A tryptophan on one of the target's helices offers a binder a broad aromatic face and a ring NH that can donate a hydrogen bond. The target is a DUF4274 domain-containing protein from Mesorhizobium, and the binder is a 64-residue minibinder with four helices. All structures here are predicted, and every outcome comes from a computed assessment of the interface, not from measurement.

The target sequence is: MDENELGIRRQIAWLETASPDDWHRAVLDFNWDWDIDPLFWIARQPQCDKAMALTMFWKGQPVWYLLMALENGGSDTNREPLWDMLKFTAQRINAKGYVRSKIAYDVDEYTRDDFEELVEKAKQLTHPPIKPHPDMKRALRGRRIVNDIDFYRRYPKDFHGTVLIELPDHGDPENVGPLGKVWSALESLWRH

The starting binder is: MFRFYPEMLKRVDKAKTPEEKIKIVKRGMIIMGPEQLRELAIKLYEEGKFTAEELLKLVEILAR

Backbone model:
């Protein structure tokens, strides 16, 4: 078993013992360049919250998958597991299958714009692989899930394969180059 | 590299305004961590797709 498969199994084993609030934190912290199996596991759970489902759905870029199908002659030939998860999530939303709703979900202008485009692109496909539903743009009331220091103690970082890279300080040569203001702005984003 | 980077660039190359470019890249950034955001900014700048000012606007939008 390679290291990636072992990491996926450890991550899912942890999720099996975690609360739904910690599932949501894991969704927020996930590295989307990795194998999607841990997120798909969450998406299948009876206790998967509506907010988790919406978060995974919109982060997964369903509009870009529809655009790829349109560029492929209107044929959805994409077999990526991420795309499978988005189609599954959309189908379950349409079926009202996500019944847990304890976590807040905000819908900003960008999400509303993406929904409008999802609707428009789906109409251009003879057999749209996703049926847009108004719940995909519905804000939800509930608890606000924030990153918490105890989550990172509970959730071993080696599941992510993420090397924690400290941000450059102000003495880093990159901070004095043409992108210096960009680096300063990026640092302020994740300090909070 | 970011999973959707090739699709992002294809759409950036078709964009006609800085605002359109920013909107396209912002959609991709919602799944990026800090290192990926930095790598993306470097590539967009080095490939001539964004100016430093356009990148600053993009990051400032994310801060809101």
């Amino acid at each position: 078993m390679d290291e990636n498969e072992l990491g996926i199994r450890r991550q899912i084993a942890w999720l099996e013992t975690a609360s739904p609030d910690d599932w949501h934190r894991a969704v927020l912290d996930f590295n989307w360049d990795w194998d999607i199996d841990p997120l798909f596991w969450i998406a299948r759970q009876p206790q998967c919250d509506k907010a988790m489902a919406l978060t995974m759905f919109w982060k997964g870029q369903p509009v870009w998958y529809l655009l790829m199908a349109l560029e492929n002659g209107g044929s959805d030939t994409n077999r990526e597991p991420l795309w499978d998860m988005l189609k599954f999530t959309a189908q379950r939303i349409n079926a009202k299958g996500y019944v847990r709703s304890k976590i807040a979900y905000d819908v900003d202008e960008y999400t509303r714009d993406d929904f409008e485009e999802l609707v428009e692109k789906a109409k251009q496909l003879t057999h749209p692989p996703i049926k847009p539903h108004p719940d995909m743009k519905r804000a939800l009331r509930g608890r606000r899930i924030v990153n918490d220091i105890d989550f990172y103690r509970r959730y071993p970082k080696d599941f992510h394969g993420t090397v924690l890279i400290e941000l450059p300080d102000h003495g880093d040569p990159e901070n004095v180059g043409p992108l210096g203001k960009v680096w300063s702005a990026l640092e302020s984003l994740w300090r909070h | 590299m970011f999973r959707f980077y090739p699709e992002m660039l294809k759409r950036v190359d078709k964009a006609k305004t800085p605002e359109e470019k920013i909107k396209i890249v912002k959609r991709g950034m919602i799944i990026m961590g800090p290192e990926q955001l930095r790598e993306l900014a470097i590539k967009l700048y080095e490939e001539g797709k964004f100016t430093a000012e356009e990148l600053l606007k993009l990051v400032e939008i994310l801060a809101r």

That tryptophan is the target's Trp64, flanked by binder helices 1 and 2. Binder helices 3 and 4 cover a greasy stretch around the target's Trp183 and Trp190. Swaps are always in the binder, and each variant is compared with the reference, the best design so far.

We begin with Ile24Trp/Gly28Ala/Leu37Gln. In helix 2, Ile24 and Gly28 only graze target Trp64, while Leu37 in helix 3 rests on target Leu186. The variant ranks far better and becomes the reference. The binder's Trp24 lies against target Trp64 and Leu67, its Gln37 hydrogen-bonds to target Trp190, and its Ala28 makes little contact. Added burial and a polar partner for a tryptophan may both help, as may alanine's preference for helices, but their shares cannot be separated.

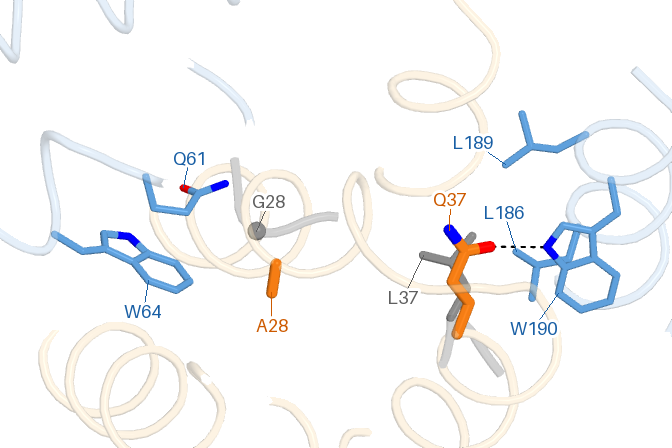
Leu37Gln and Gly28Ala near target Trp64, Leu186 and Trp190, with old side chains gray, new ones orange and target residues blue. The close-ups each come from a single predicted structure, whose polar contacts are dashed; some don't hold up in repeat predictions, and the text doesn't count them.

In Phe4His/Ile30Thr, the helix 1 phenylalanine starts among target Gln61, Trp64, Tyr65 and Leu82, and the helix 2 isoleucine against target Lys59. This pair ranks far worse. The histidine hydrogen-bonds to target Tyr65 but loses Gln61 and Leu82, while the threonine keeps touching Lys59. A new hydrogen bond probably cannot repay the loss of nonpolar bulk.

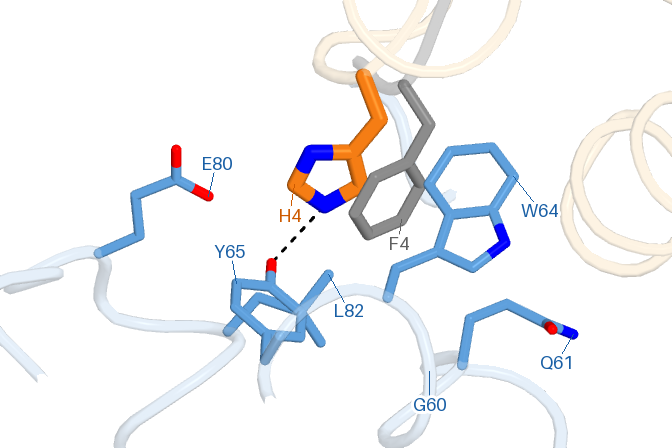
Phe4His among target Gln61, Trp64, Tyr65 and Leu82.

Arg11Gly/Ile61Gly replaces a helix 1 arginine, which touches target Leu67 and forms a salt bridge with Glu71, and a helix 4 isoleucine lying on target Tyr110. The result ranks far worse. Neither glycine holds a contact, and glycine's flexibility may also loosen both helices.

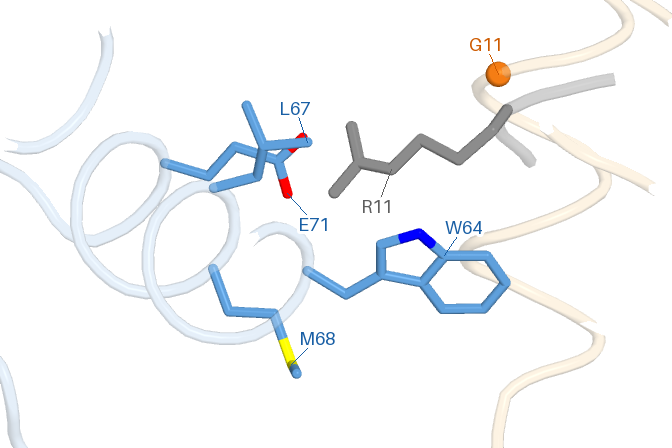
Arg11Gly beside target Trp64, Leu67 and Glu71.

Next comes Trp24His/Leu55Phe. The binder's Trp24 covers target Trp64 and Leu67, and its Leu55, in helix 4, meets target Val182. The variant ranks better, and both swaps carry forward. In a shifted pose, the histidine touches and hydrogen-bonds to target Trp64, and the phenylalanine reaches target Trp183. A compact polar ring may suit position 24, though either swap could explain the gain.

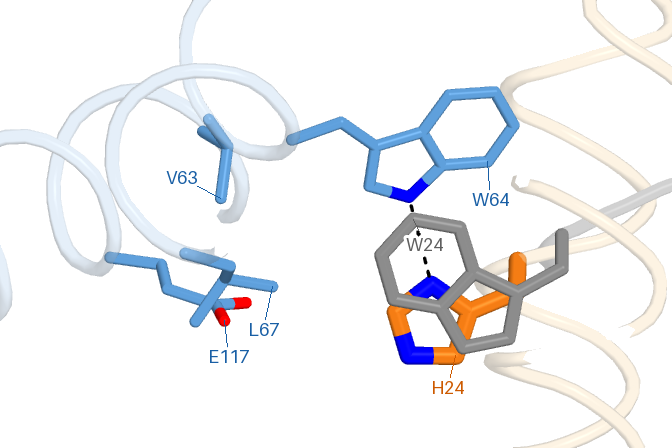
Trp24His beside target Trp64 and Leu67.

Arg11Met/Arg38Glu/Ala63Arg alters the arginine at target Trp64, Leu67 and Glu71, a helix 3 arginine on target Trp183, and a helix 4 alanine on target Trp190. It ranks far worse. The binder shifts, and its Glu38 hydrogen-bonds to the backbone of target Lys181 and Val182, but the other new side chains barely reach the target. The binder's His24 also leaves target Trp64. As with glycine, position 11 loses its salt bridge, a plausible part of the cost.

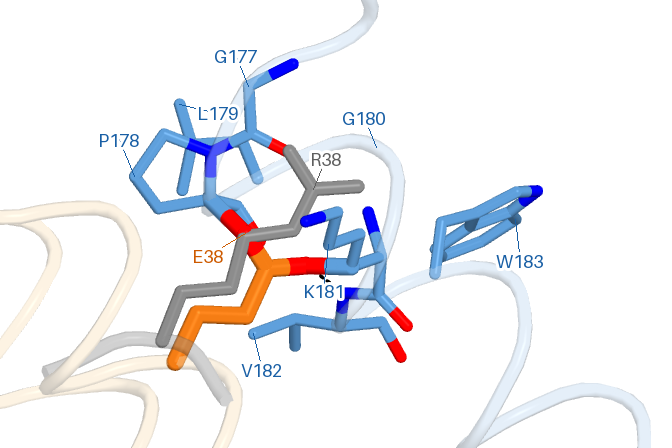
Arg38Glu near target Pro178, Lys181, Val182 and Trp183.

Consider His24Trp/Arg27Phe/Glu46Phe. The histidine bonds to target Trp64, and Glu46 in helix 3 touches target Leu179. Arg27 in helix 2 lies along target Gln61 and Trp64 and pairs with Asp114 and Glu117. The variant ranks far worse, and no reliable placement emerges. Tryptophan served at position 24 earlier, so suspicion falls on the phenylalanines, especially the one that removes a positive charge from beside the target's acids.

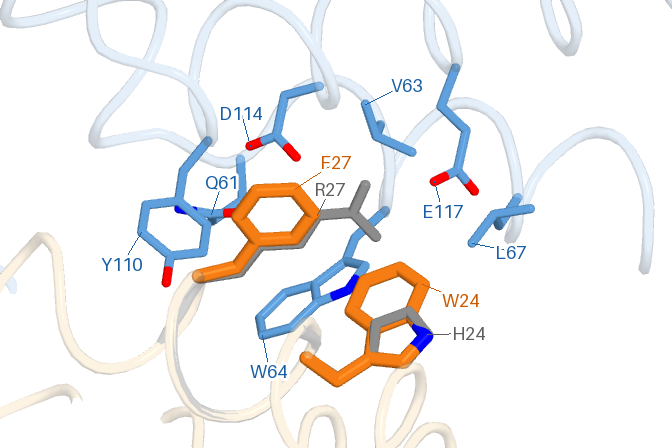
Arg27Phe and His24Trp laid onto the earlier pose, near target Trp64, Asp114 and Glu117.

Phe55Leu/Leu58Ala concerns helix 4, where Phe55 rests on target Trp183 and Leu58 has no lasting target contact. This variant ranks better and is the new reference. Neither new side chain does much at the interface, but the pose shifts: binder Pro34 regains target Trp190, Gln36 again bonds to target Asp33, and Gln37 meets target Leu186. Smaller side chains may let helix 3 settle differently. With leucine restored, the earlier gain seems more likely to belong to His24.

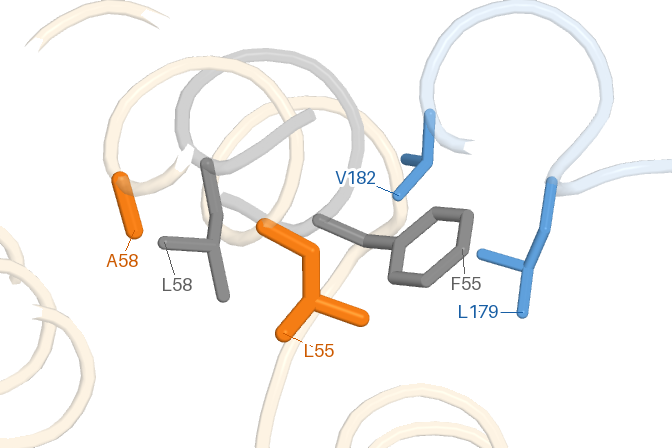
Phe55Leu and Leu58Ala near target Leu179 and Val182, with the old binder laid onto the new pose.

With Ile30Gln/Pro34Ser, we exchange the isoleucine on target Lys59 and the helix 3 proline on target Trp190. The design ranks far worse. The glutamine bonds to target Asp114 in a shifted pose, the serine only brushes target His192, and binder Ile31 loses target Lys59. These polar replacements probably give up useful nonpolar contact.

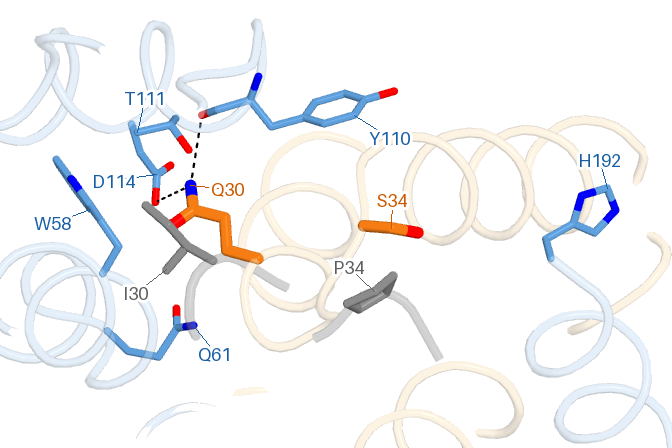
Ile30Gln and Pro34Ser near target Asp114 and His192, with the old binder laid onto the new pose.

Glu7Trp/Arg38Ala changes the arginine on target Trp183 and a helix 1 glutamate that touches target Trp64 and Met68, close to the like charge of Glu71. It ranks far worse. The tryptophan spreads over target Gln61, Val63, Trp64 and Leu67, and the alanine touches target Trp183 and Trp190. However, the pose moves, and binder Met8 and Arg11 lose target Trp64. The large ring may be displacing its neighbors.

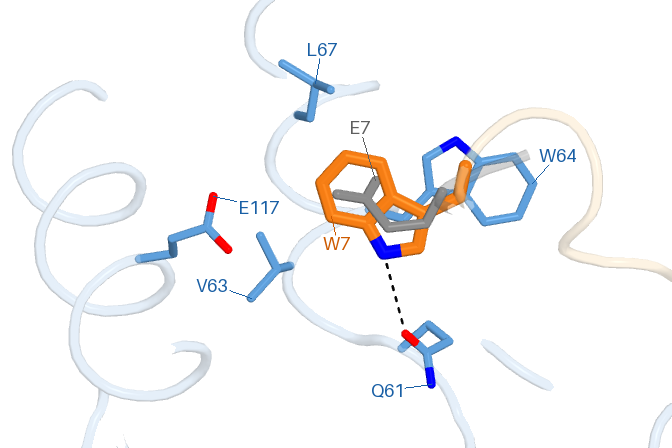
Glu7Trp near target Gln61, Trp64 and Leu67, with the old binder laid onto the new pose.

Now take Arg3Met/Phe4Gln/Ile31Asn. Arg3, in the binder's opening loop, hydrogen-bonds to the backbone of target Trp32 and Trp34. Phe4 sits between target Trp64 and Leu82, and Ile31 in helix 2 meets target Trp32 and Lys59. The variant ranks far worse and has no dependable pose. Methionine cannot make arginine's side-chain hydrogen bonds, and the amides are likely poor substitutes for greasy groups.

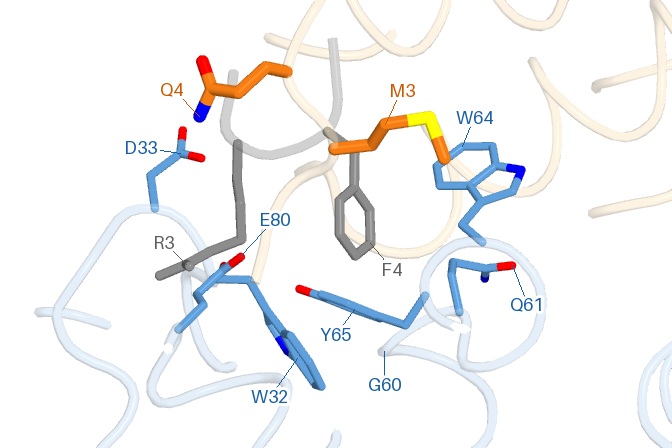
Arg3Met and Phe4Gln laid onto the earlier pose, near target Trp32, Asp33 and Trp64.

Lys10Gln/Ala41Lys/Tyr45Gln involves a helix 1 lysine paired with target Glu71, and helix 3 residues on target Trp183 (the alanine) and Pro178 and Leu179 (the tyrosine). Together they rank far worse. The pose shifts and the new lysine pairs with target Glu187, but the glutamines lose the Glu71 salt bridge and the Pro178 contact. Those losses may outweigh the new ion pair.

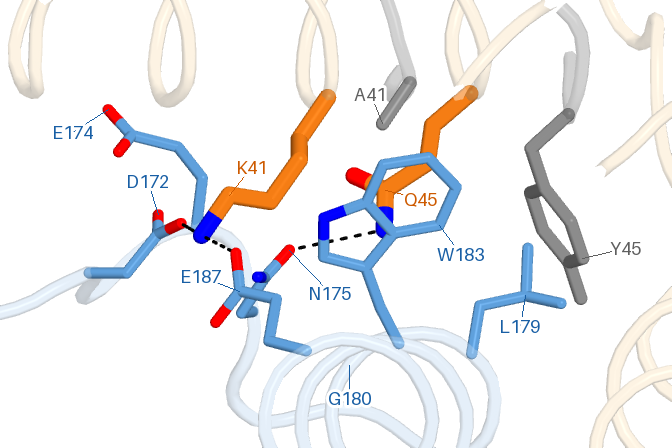
Ala41Lys and Tyr45Gln near target Leu179, Trp183 and Glu187.

Arg3Ile/Glu7Lys/Leu62Phe replaces the backbone-binding arginine, the glutamate near target Glu71, and a helix 4 leucine on target Leu189. Here the design ranks far worse. The lysine forms a salt bridge with target Glu80 and the phenylalanine keeps Leu189, but the isoleucine cannot bond to target Trp32 and Trp34. That loss is a likely cause, although no variant isolates it.

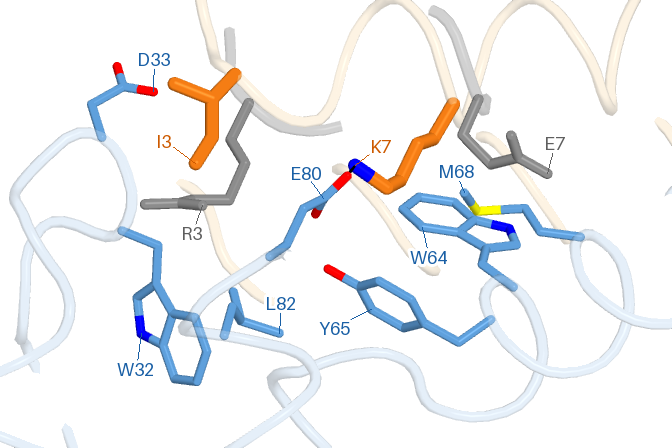
Arg3Ile and Glu7Lys near target Trp32, Asp33 and Glu80.

In Gly33Leu/Lys57Ile, the loop glycine only skims target Ile165 and Trp190, and the helix 4 lysine skims target Tyr110. The variant ranks far worse. The binder adopts a different pose, with little contact from either new side chain. Contacts do not explain this; perhaps the turn needs glycine's flexibility.

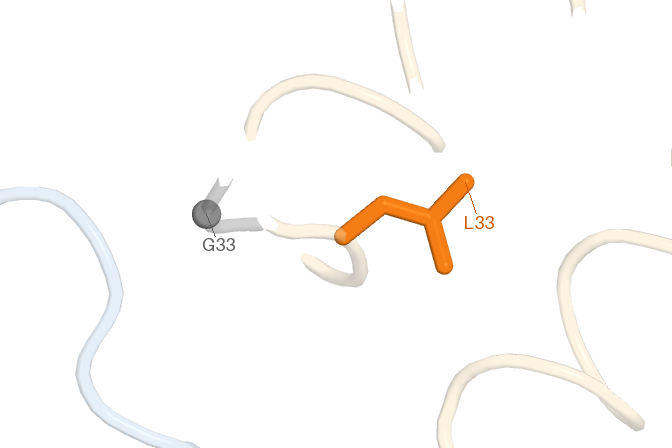
Gly33Leu, with the old binder laid onto the new pose and no target residue near enough to draw.

Phe4Met/Met8Tyr changes helix 1 residues that both lean on target Trp64, with the phenylalanine also reaching Gly60, Gln61 and Leu82. It ranks far worse, and the prediction finds no convincing complex. Shape may matter as much as greasiness, since methionine lacks a flat ring and tyrosine could crowd the site.

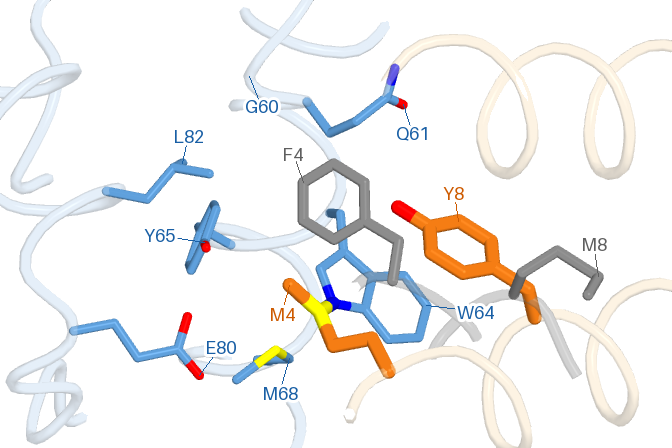
Phe4Met and Met8Tyr near target Trp64, Tyr65 and Leu82.

Lys10Arg/Arg27Tyr/Arg38Gln alters the binder's partners for target Glu71, for Asp114 and Glu117, and for Trp183, respectively. This combination ranks far worse. In a shifted pose, the new arginine has no stable contact, the tyrosine lies on target Tyr110, and the glutamine reaches target Leu164, Ile165, Trp183 and Trp190. The forfeited salt bridges probably matter more than the added surface.

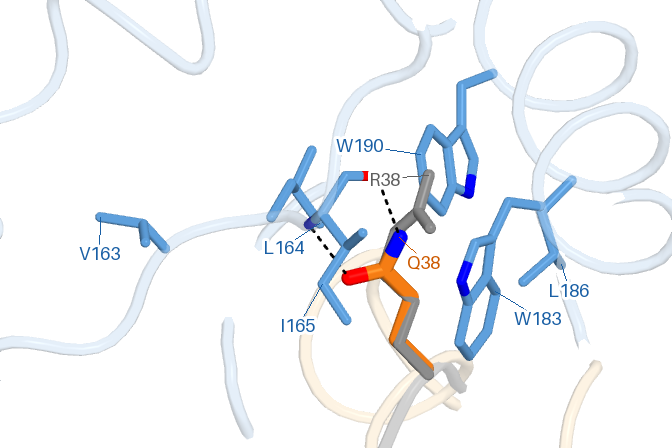
Arg38Gln near target Ile165, Trp183 and Trp190, with the old binder laid onto the new pose.

Ile30Ala/Gly33Ile returns to the isoleucine on target Lys59 and the loop glycine near target Trp190. The variant ranks worse. The new isoleucine meets target Asn31, Gly161 and Thr162, but the alanine hardly reaches Lys59, and binder Gln37 no longer rests on target Trp190. Lost packing or a strained turn could each be responsible.

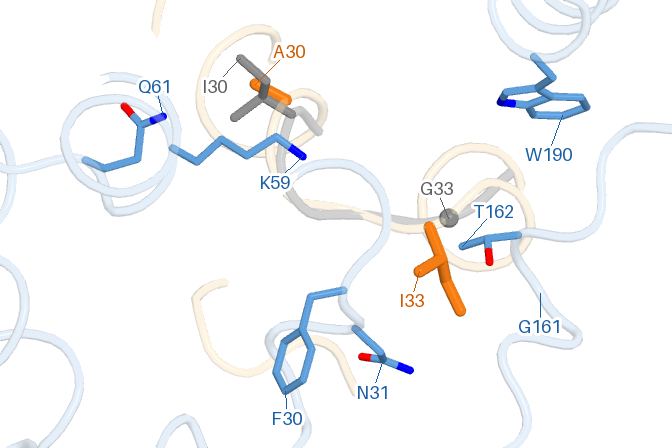
Gly33Ile and Ile30Ala near target Asn31, Lys59, Gly161 and Thr162.

Phe2Met/Phe4Asn/Arg27Tyr changes a loop residue that grazes target Asp33, the ring beside target Trp64, and the arginine paired with target Asp114 and Glu117. It ranks far worse, with no trustworthy pose. The outcome matches the other variants that replace binder Phe4 or Arg27, suggesting that this ring and this charge are hard to spare.

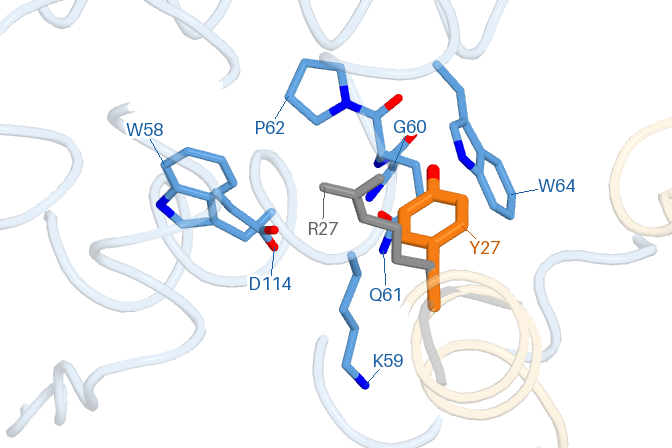
Arg27Tyr laid onto the earlier pose, near target Gln61, Trp64 and Asp114.

The best design overall carries Ile24His/Gly28Ala/Leu37Gln/Leu58Ala. It ranks far better than the start, and its predicted interface is confident.

Its sequence is: MFRFYPEMLKRVDKAKTPEEKIKHVKRAMIIMGPEQQRELAIKLYEEGKFTAEELLKAVEILAR

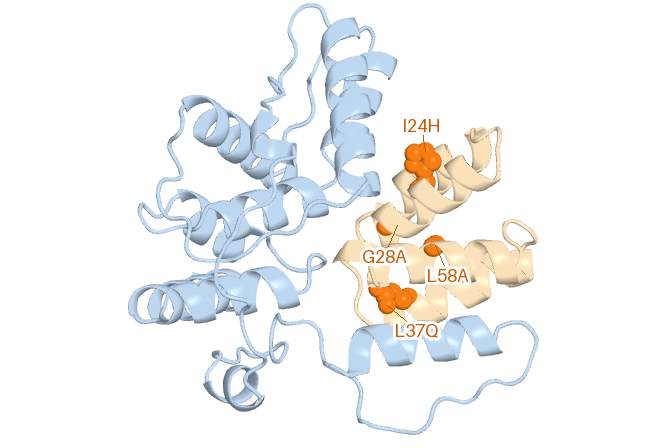
The whole final complex, with the target pale blue, the binder pale orange and side chains that differ from the start as orange spheres.

What does this target want? Since the swaps came in groups, each preference is an inference. The predictions favor surrounding target Trp64 with an aromatic phenylalanine at binder position 4, a flexible methionine at 8 and a hydrogen-bonding histidine at 24. They favor positive side chains facing the target's acids, with binder Lys10 and Arg11 at Glu71 and binder Arg27 at Asp114 and Glu117. Binder Arg3 supplies hydrogen bonds to the backbone of the target's Trp32 to Trp34 loop.

Elsewhere, the favored binder has isoleucines at 30 and 31 against target Lys59 and at 61 against target Tyr110. Its Pro34 and hydrogen-bonding Gln37 meet target Trp190, while its Arg38, Ala41 and Tyr45 cover the stretch from target Pro178 to Trp183. Leucine at 55 with alanine at 58 is preferred to a bulkier pair.

The predictions discourage aromatic rings in place of binder Arg27, polar replacements for nonpolar contacts at 4, 30, 31 and 34, bulk at Gly33, and new glycines in the contacting helices. Extra contacts at the swapped position often come with a worse rank, so judge each swap by what the whole modelled interface keeps.